# Changing an antibody Fv at the loops of a Streptomyces STAS domain

An isoleucine on a surface loop marked the site of this study, offering a branched, oily side chain among mostly small or polar neighbours. It belonged to the target, a STAS domain-containing protein from Streptomyces, and the binder was an antibody Fv. All structures and binding outcomes described here were predicted by computer, and none came from an assay.

Target sequence: MSLDWQYATHRDVVVVTLTGHLGGEALACFVGAIAWVQARSTGPVLLDVTGLISWSTEGEAAVLDAARLLGTQPLALCGISDLPTRAIAANGPNPLSIYPDLDTALDALIPQG

Starting Fv: VH: QVQLQESGPGLVKPSETLSLTCTVSGFSVSGAFWHWVRQAPGKGLEWLGVITRSGKTLYNTPFTSRLTISVDTSKNQFSLKLSSVTAADTAVYYCARFKRSTFDHWGQGTLVTVSS VL: EIVLTQSPDFQSVTPKEKVTITCRASQSVYDDLHWYQQKPDQSPKLLIKHASILESGIPSRFSGSGSGTDFTLTINSLEAEDAATYYCQQSLQMLFTFGQGTKLEIK

Modelled complex:
């Protein structure tokens, strides 16, 4: 499998870490991972794609569409600086929150006491 | 300025292990995805494999049992070992950086000849 | 495996003329198709990314078009320095593959 995923929980935030390549036949694995997380959790989901070698145009689109698959759970994304961005709007609205890295994303998503 | 340079023996005997090193300068080896590509004389480009930032590897199908790609962060290098070589493994070997879906930096290439 | 088939394998060309090279994929690769130039005894160099986007520093006489399975690299007014072998490459999925190459020589 050219795509692997793992998850970890940080309070009510589920971090899904992707490694490998997101495109072609791997899209089904990604959709399955999102469905699995959605069934198991109720809080925000953070996709960390720092470990992706790349994504195809369809792969980028699938990540953006994951917000719809998650329903009411917020979706965030980090680690895209080395990826081609064709659908992600640099200065416009996106269907998910985008952060430069994991630590920044977690700081924004974890409630402060 | 990112620069890649292959090094290693130019001649390897059949059945032995081909071993090459790519030295990266102007960029940290831990900050990117590093690939090996080869080109037999007069032939096209053949993708061999990649090592990720975390040390995971993906290899082209014909090479899964013979190929090892590794990283040495202390020397800012990554390496290729190809075991059980035959004359069919004679090629120019390139190391390359992959970023934003393309190979944007390549080494000069090094010819490895497999001959008795 | 996604097979990329280029046409022609070889072409002898005249300076200042338009040259067209094609790449056909065995399945749709959308626009995840890239073109490289390799001059004799040199490493490959990226020309065009995502079917049609010219890499920085590449002369505007180079252009690319296509999507899905059929792609074209065009050199609008050939220069002598364009004598090289040209490769397409897909990044839709692992394992990455290259076309077999198209060699251009100057008459």

Residues are numbered sequentially along each chain, not by an antibody scheme. Binder residues carry the label VH or VL, and unlabelled residues belong to the target.

In the starting model, VH gathered around that isoleucine, Ile53, and formed salt bridges with Asp4 and Asp82. VL covered His21, Gly24, Arg86 and the helical residues Thr57 and Glu58. Each mutant was made from the best design so far, called the incumbent, and compared with it.

## 1. VL Gln93 to Phe

Consider VL Gln93 to Phe, which was predicted to hurt binding severely. In CDR-L3, the glutamine had rested against Gly24 and hydrogen-bonded to the backbone of Glu25. The mutant could not be placed reliably on the target, so its contacts were unknown. A rigid ring with no polar group may have fitted poorly against exposed backbone. The starting design remained the incumbent.

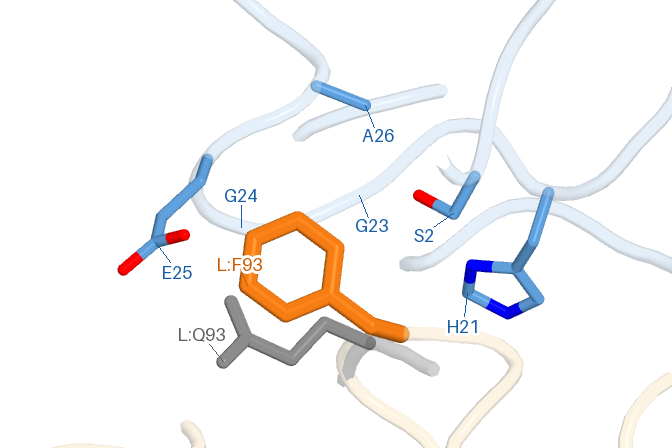
VL Gln93 to Phe, overlaid on the incumbent's pose, with the old side chain gray, the new one orange, and target residues including Gly24 and Glu25 blue. Only one of the repeated predictions is pictured each time, with dashes for its possible hydrogen bonds; the text goes by what most predictions agree on, which may be fewer bonds.

## 2. VH Lys99 to Arg

In terms of predicted binding, VH Lys99 to Arg made the Fv superior to the incumbent. The CDR-H3 lysine had lain against Asp82 and formed a salt bridge with it. Arginine kept both interactions and added a hydrogen bond to the backbone of Ser81, probably because its broad guanidinium group can serve several acceptors at once. Although VH Ser101 lost its hydrogen bond to Ser54, the change was carried forward.

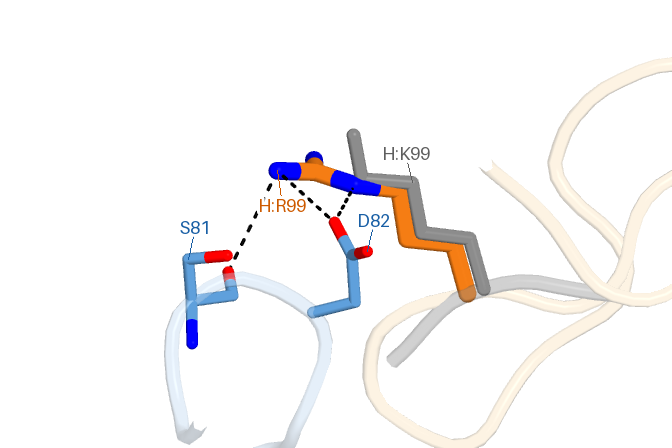
VH Lys99 to Arg beside target Ser81 and Asp82.

## 3. VL Leu92 to Ser

With VL Leu92 to Ser, computed binding improved relative to the incumbent. This CDR-L3 leucine had contacted Gly24 and shared a backbone hydrogen bond with it. Serine only grazed His21, Gly23, Gly24 and Ser56, and VL Gln93 lost its bond to Glu25. These losses did not explain the gain, though a small polar residue may have suited the loop better. The mutant became the incumbent.

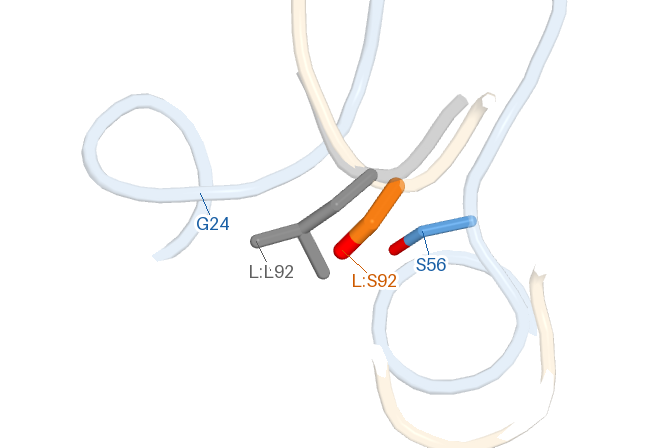
VL Leu92 to Ser near target Gly24 and Ser56.

## 4. VL Leu95 to Pro

Take VL Leu95 to Pro, which made no appreciable difference to predicted binding. Neither residue kept up any contact with the target. Proline restricts the backbone, but CDR-L3 apparently accommodated that restriction. The incumbent stayed in place.

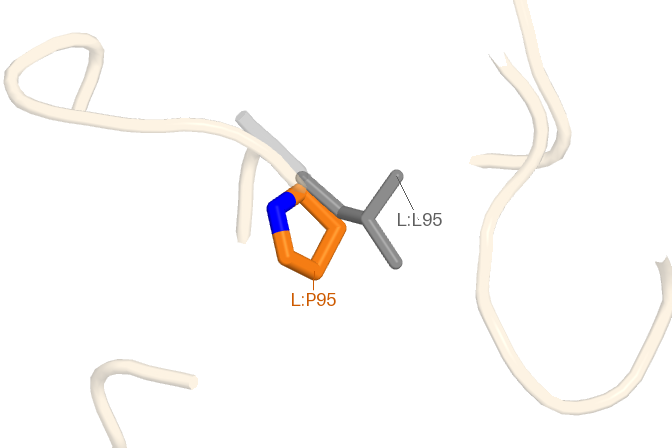
VL Leu95 to Pro, with no target residue close enough to be drawn.

## 5. VH Gly31 to Ser

As modelled, VH Gly31 to Ser left the Fv on par with the incumbent. Both residues at this CDR-H1 position merely brushed Asp82, suggesting that a small side chain had little to engage. Elsewhere, VL Tyr30 gained contact with Thr57 and lost its hydrogen bond to Glu58. The change was not kept.

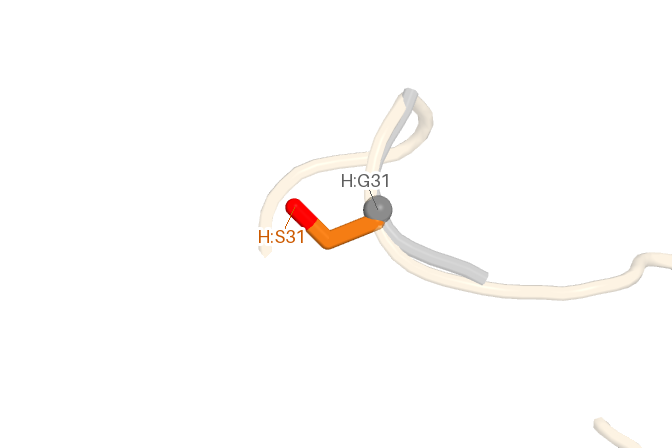
VH Gly31 to Ser, with no target residue within drawing distance.

## 6. VL Met94 to Asp

For VL Met94 to Asp, predicted binding deteriorated. From CDR-L3, methionine had reached Ser2, His21 and Ile53. Aspartate stayed against Ser2 and His21 and hydrogen-bonded to the serine, but no longer reached Ile53, while VL Gln93 lost contact with Gly24. The new bond seemingly did not repay the loss of a long nonpolar side chain beside the isoleucine. Methionine was retained.

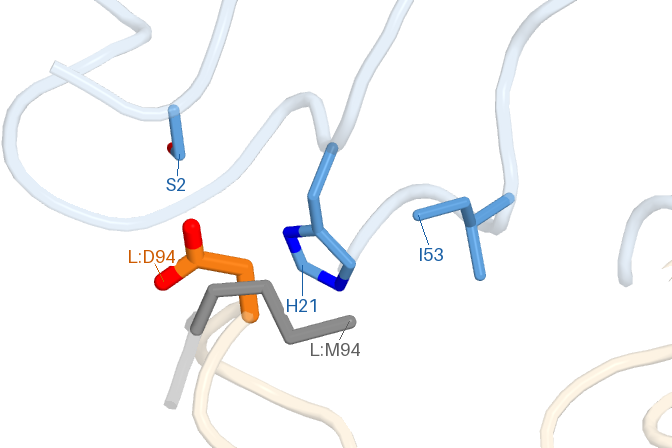
VL Met94 to Asp among target Ser2, His21 and Ile53.

## 7. VL Tyr30 to Phe

Turn to VL Tyr30 to Phe, which left computed binding about the same. The CDR-L1 tyrosine had leaned on Glu58 and hydrogen-bonded to it. Phenylalanine, lacking the hydroxyl, settled against Thr57 instead. The bond was perhaps worth little because water can satisfy an exposed glutamate just as well. The incumbent stood.

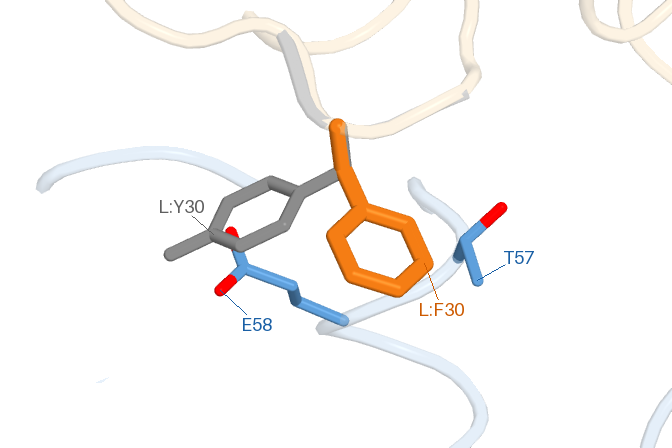
VL Tyr30 to Phe beside target Thr57 and Glu58.

## 8. VL Tyr30 to Asn

In expected binding, VL Tyr30 to Asn put the Fv level with the incumbent. The shorter asparagine gave up the tyrosine's hold on Glu58 and only skimmed that residue and Thr57. Together with the phenylalanine mutant, this suggested that neither the hydroxyl nor the ring contributed much. Tyrosine stayed.

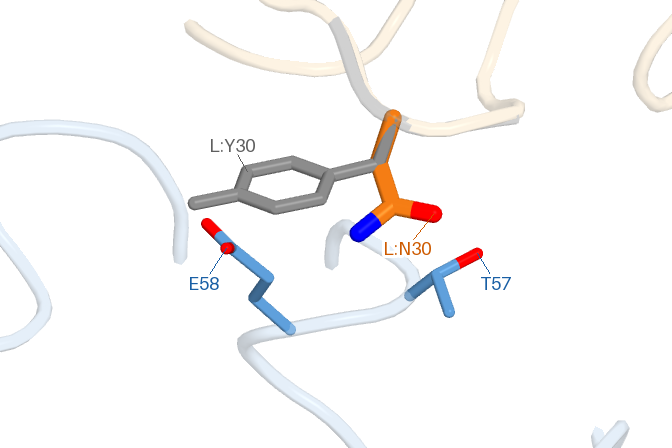
VL Tyr30 to Asn beside target Thr57 and Glu58.

## 9. VL Phe96 to Tyr

After VL Phe96 to Tyr, predicted binding persisted essentially unchanged. The CDR-L3 ring still lay against His21 and now hydrogen-bonded to it, as did the backbone of VL Ser92. Polar groups must shed water before they pair, which may explain why the added bonds brought no net benefit. The change was set aside.

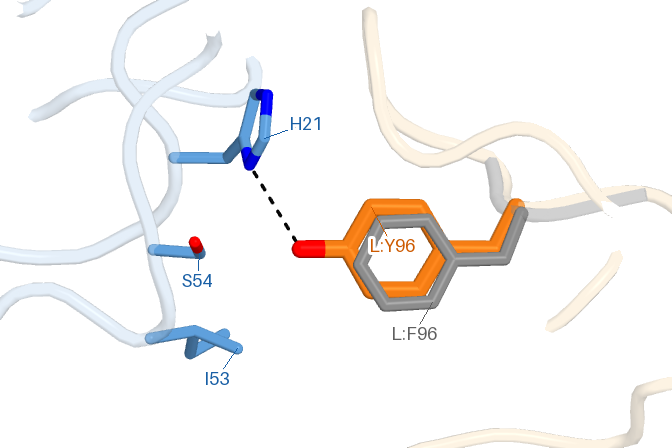
VL Phe96 to Tyr with target His21, Ile53 and Ser54.

## 10. VL Ser91 to Asn

Next came VL Ser91 to Asn, which neither helped nor hurt modelled binding. This CDR-L3 position hydrogen-bonded to His21 through its backbone, so asparagine could preserve the interaction. There appeared to be room for a modestly larger polar side chain, but the incumbent kept its serine.

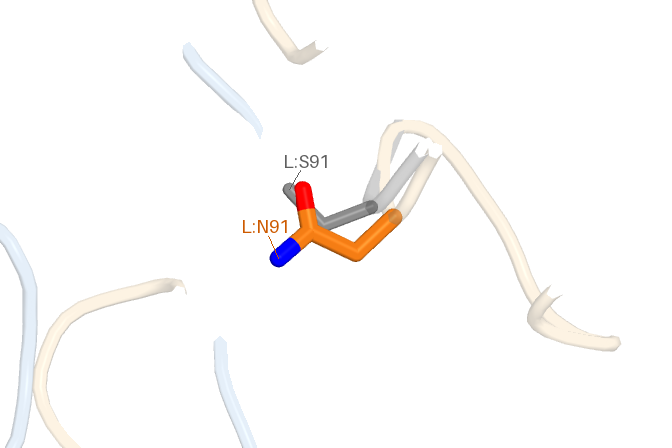
VL Ser91 to Asn, with no target residue near enough to be drawn.

## 11. VH Phe33 to Ser

In terms of binding the target, VH Phe33 to Ser was predicted to match the incumbent. The CDR-H1 ring had spanned Gly51, Leu52 and Ile53, whereas serine met only Ile53. Meanwhile, VH Lys56 gained contact with Thr19 and Gly20, which may have offset the missing ring. Phenylalanine remained.

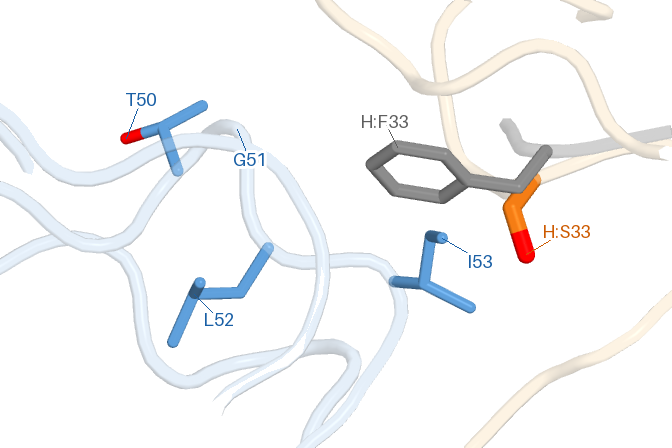
VH Phe33 to Ser along target Thr50, Gly51, Leu52 and Ile53.

## 12. VL Asp32 to Gly

With VL Asp32 to Gly, computed binding deteriorated sharply. The CDR-L1 aspartate had nestled against Ser56 and Thr57, hydrogen-bonding to both the backbone and the side chain of the threonine. No dependable model of the mutant complex emerged. Glycine removed the carboxylate and may also have loosened the loop, so an anchor on the target's helix was probably lost. The change was rejected.

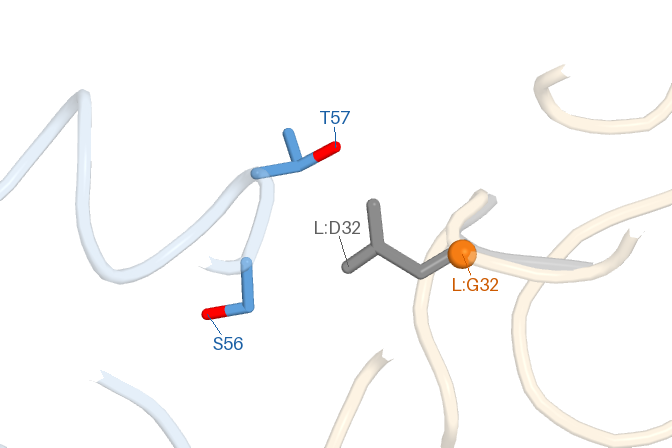
VL Asp32 to Gly, overlaid on the incumbent's pose beside target Ser56 and Thr57.

## 13. VL Ser91 to Leu

Now consider VL Ser91 to Leu, which greatly harmed predicted binding. The backbone bond to His21 survived, and VL Ser92 gained a backbone bond with Gly24, but VL Met94 lost contact with Ile53. Since asparagine had been tolerated, leucine's greater bulk or nonpolar character may have disturbed CDR-L3, although the contacts only partly explained so large a drop. Serine was retained.

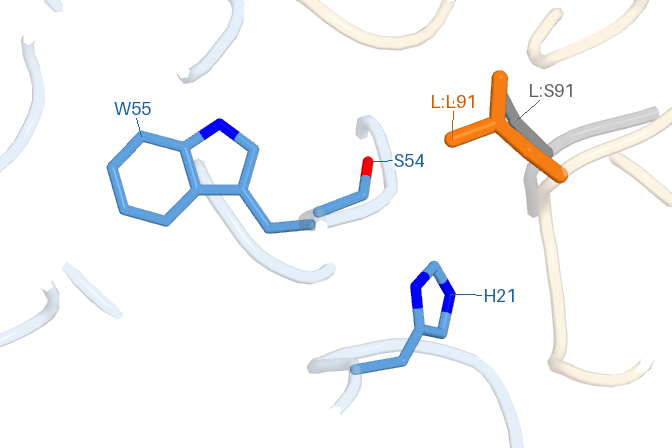
VL Ser91 to Leu near target His21, Ser54 and Trp55.

## 14. VH Phe98 to Leu, VH Arg100 to Ser and VL Asp32 to Tyr

Together, VH Phe98 to Leu, VH Arg100 to Ser and VL Asp32 to Tyr made the Fv far inferior to the incumbent in predicted binding. In CDR-H3, the phenylalanine had touched Ser54, and the arginine had hydrogen-bonded along the backbone of Ser81, Asp82 and Leu83. The VL aspartate had held Thr57.

The mutant's position on the target was too uncertain to assign contacts. Losing the aspartate might have sufficed, given the glycine mutant, but the damage could not be apportioned. None of these changes was kept.

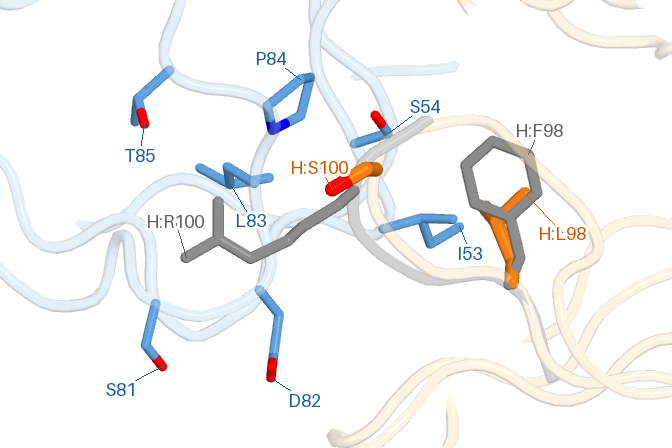
VH Arg100 to Ser and VH Phe98 to Leu, overlaid on the incumbent's pose with target Ile53, Ser54 and Ser81 through Thr85.

## 15. VH Ser101 to Asp, VL His50 to Phe and VL Leu95 to Pro

For VH Ser101 to Asp, VL His50 to Phe and VL Leu95 to Pro combined, predicted binding improved. The CDR-H3 aspartate kept the serine's contact with Pro84 and added a hydrogen bond to Ser54. In CDR-L2, phenylalanine gave up the histidine's hydrogen bond to Arg86 but lay against both Arg86 and Pro84, whose nonpolar ring suits an aromatic partner. Elsewhere, VL Asp32 gained a salt bridge with Arg86, and VL Tyr30 reached Thr57.

VL Pro95 made no lasting contact and had been neutral alone, so the other changes were likelier contributors, though neither was isolated. All three passed into the new incumbent.

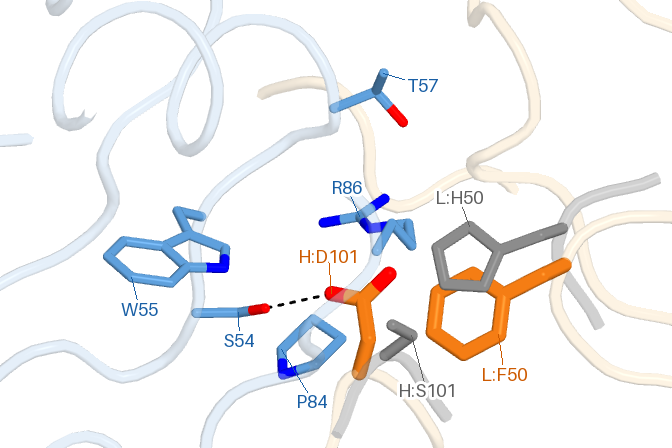
VL His50 to Phe and VH Ser101 to Asp with target Ser54, Trp55, Thr57, Pro84 and Arg86.

## 16. VH Asp101 to Ile

Take VH Asp101 to Ile, which was computed to weaken binding greatly. Isoleucine maintained neither the bond to Ser54 nor the contact with Pro84. VH Phe98 also lost touch with Ile53, and the salt bridge from VL Asp32 to Arg86 disappeared. A branched hydrophobe in this polar spot seemed to unsettle both chains. Aspartate stayed.

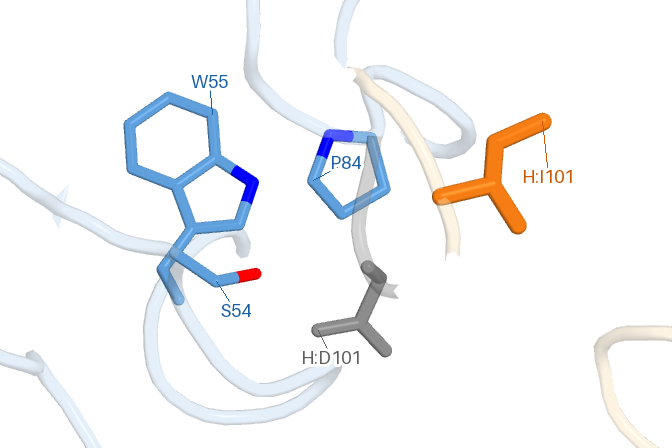
VH Asp101 to Ile near target Ser54, Trp55 and Pro84.

## 17. VH Lys56 to His

In predicted binding, VH Lys56 to His left the Fv comparable to the incumbent. The CDR-H2 lysine had formed a salt bridge with Asp4, whereas histidine made only glancing contact with Thr19. Salt bridges open to solvent often contribute little, and this may have been such a case. The change was not adopted.

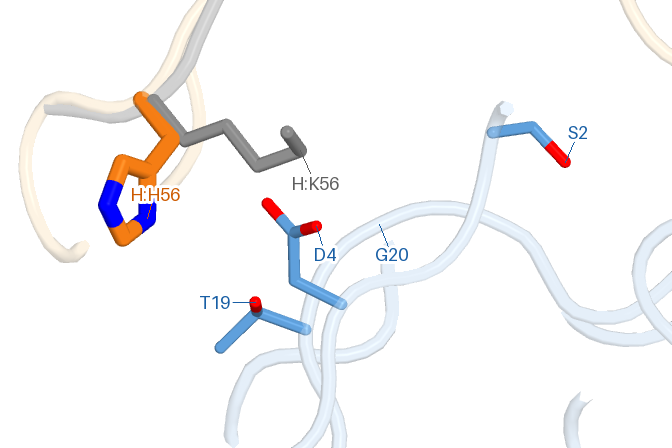
VH Lys56 to His with target Ser2, Asp4, Thr19 and Gly20.

## 18. VH Asp101 to Thr

With VH Asp101 to Thr, modelled binding declined relative to the incumbent. Threonine preserved the hydrogen bond to Ser54 but not the contact with Pro84. VH Arg99 fitted less closely against Asp82, and VL Asp32 again lost its salt bridge with Arg86. The surviving hydrogen bond may explain why threonine cost less than isoleucine, while aspartate's charge or shape apparently supplied something more. The incumbent was retained.

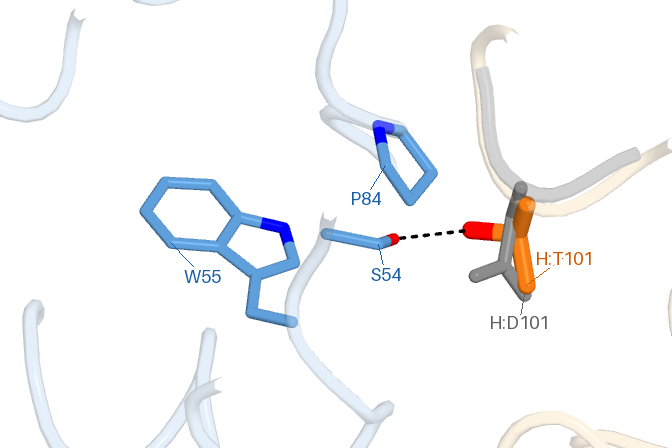
VH Asp101 to Thr near target Ser54, Trp55 and Pro84.

## The resulting design and the target's preferences

Mutant 15 was the best design overall and was predicted to bind far better than the start, with a confidently modelled interface. It carried VH Lys99 to Arg, VH Ser101 to Asp, VL His50 to Phe, VL Leu92 to Ser and VL Leu95 to Pro.

Final Fv: VH: QVQLQESGPGLVKPSETLSLTCTVSGFSVSGAFWHWVRQAPGKGLEWLGVITRSGKTLYNTPFTSRLTISVDTSKNQFSLKLSSVTAADTAVYYCARFRRDTFDHWGQGTLVTVSS VL: EIVLTQSPDFQSVTPKEKVTITCRASQSVYDDLHWYQQKPDQSPKLLIKFASILESGIPSRFSGSGSGTDFTLTINSLEAEDAATYYCQQSSQMPFTFGQGTKLEIK

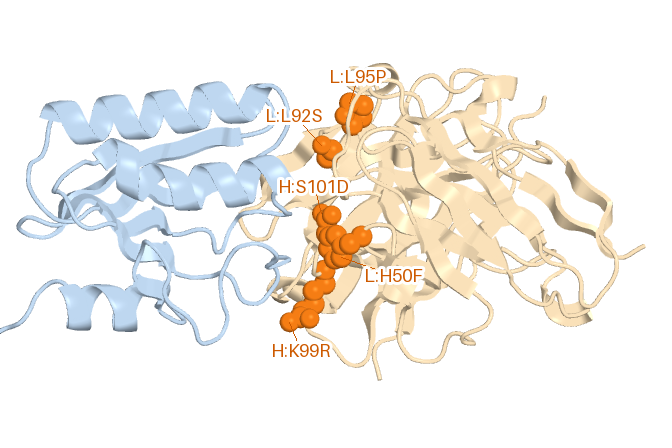
The whole final complex, with the target pale blue, the binder pale orange and the side chains that differ from the start as orange spheres.

The predictions favored arginine at VH 99, engaging Asp82 and the neighbouring backbone, along with aspartates at VH 101, facing Ser54, and VL 32, facing Thr57 and Arg86. In CDR-L3 they preferred serine to leucine at VL 92, and a methionine that reached Ile53 to an aspartate at VL 94. VH Phe98, VH Arg100 and VL Phe50 also lined the interface, but were changed only in combinations, so their individual worth remained uncertain.

VL 30, VL 95, VL 96, VH 31, VH 33 and VH 56 tolerated the replacements tried, even where hydrogen bonds or a salt bridge came and went. The predictions argued most strongly against stripping the side chain from VL Asp32, and against placing bulky hydrophobic residues at VL 91, VL 93 or VH 101, where they favored polar side chains.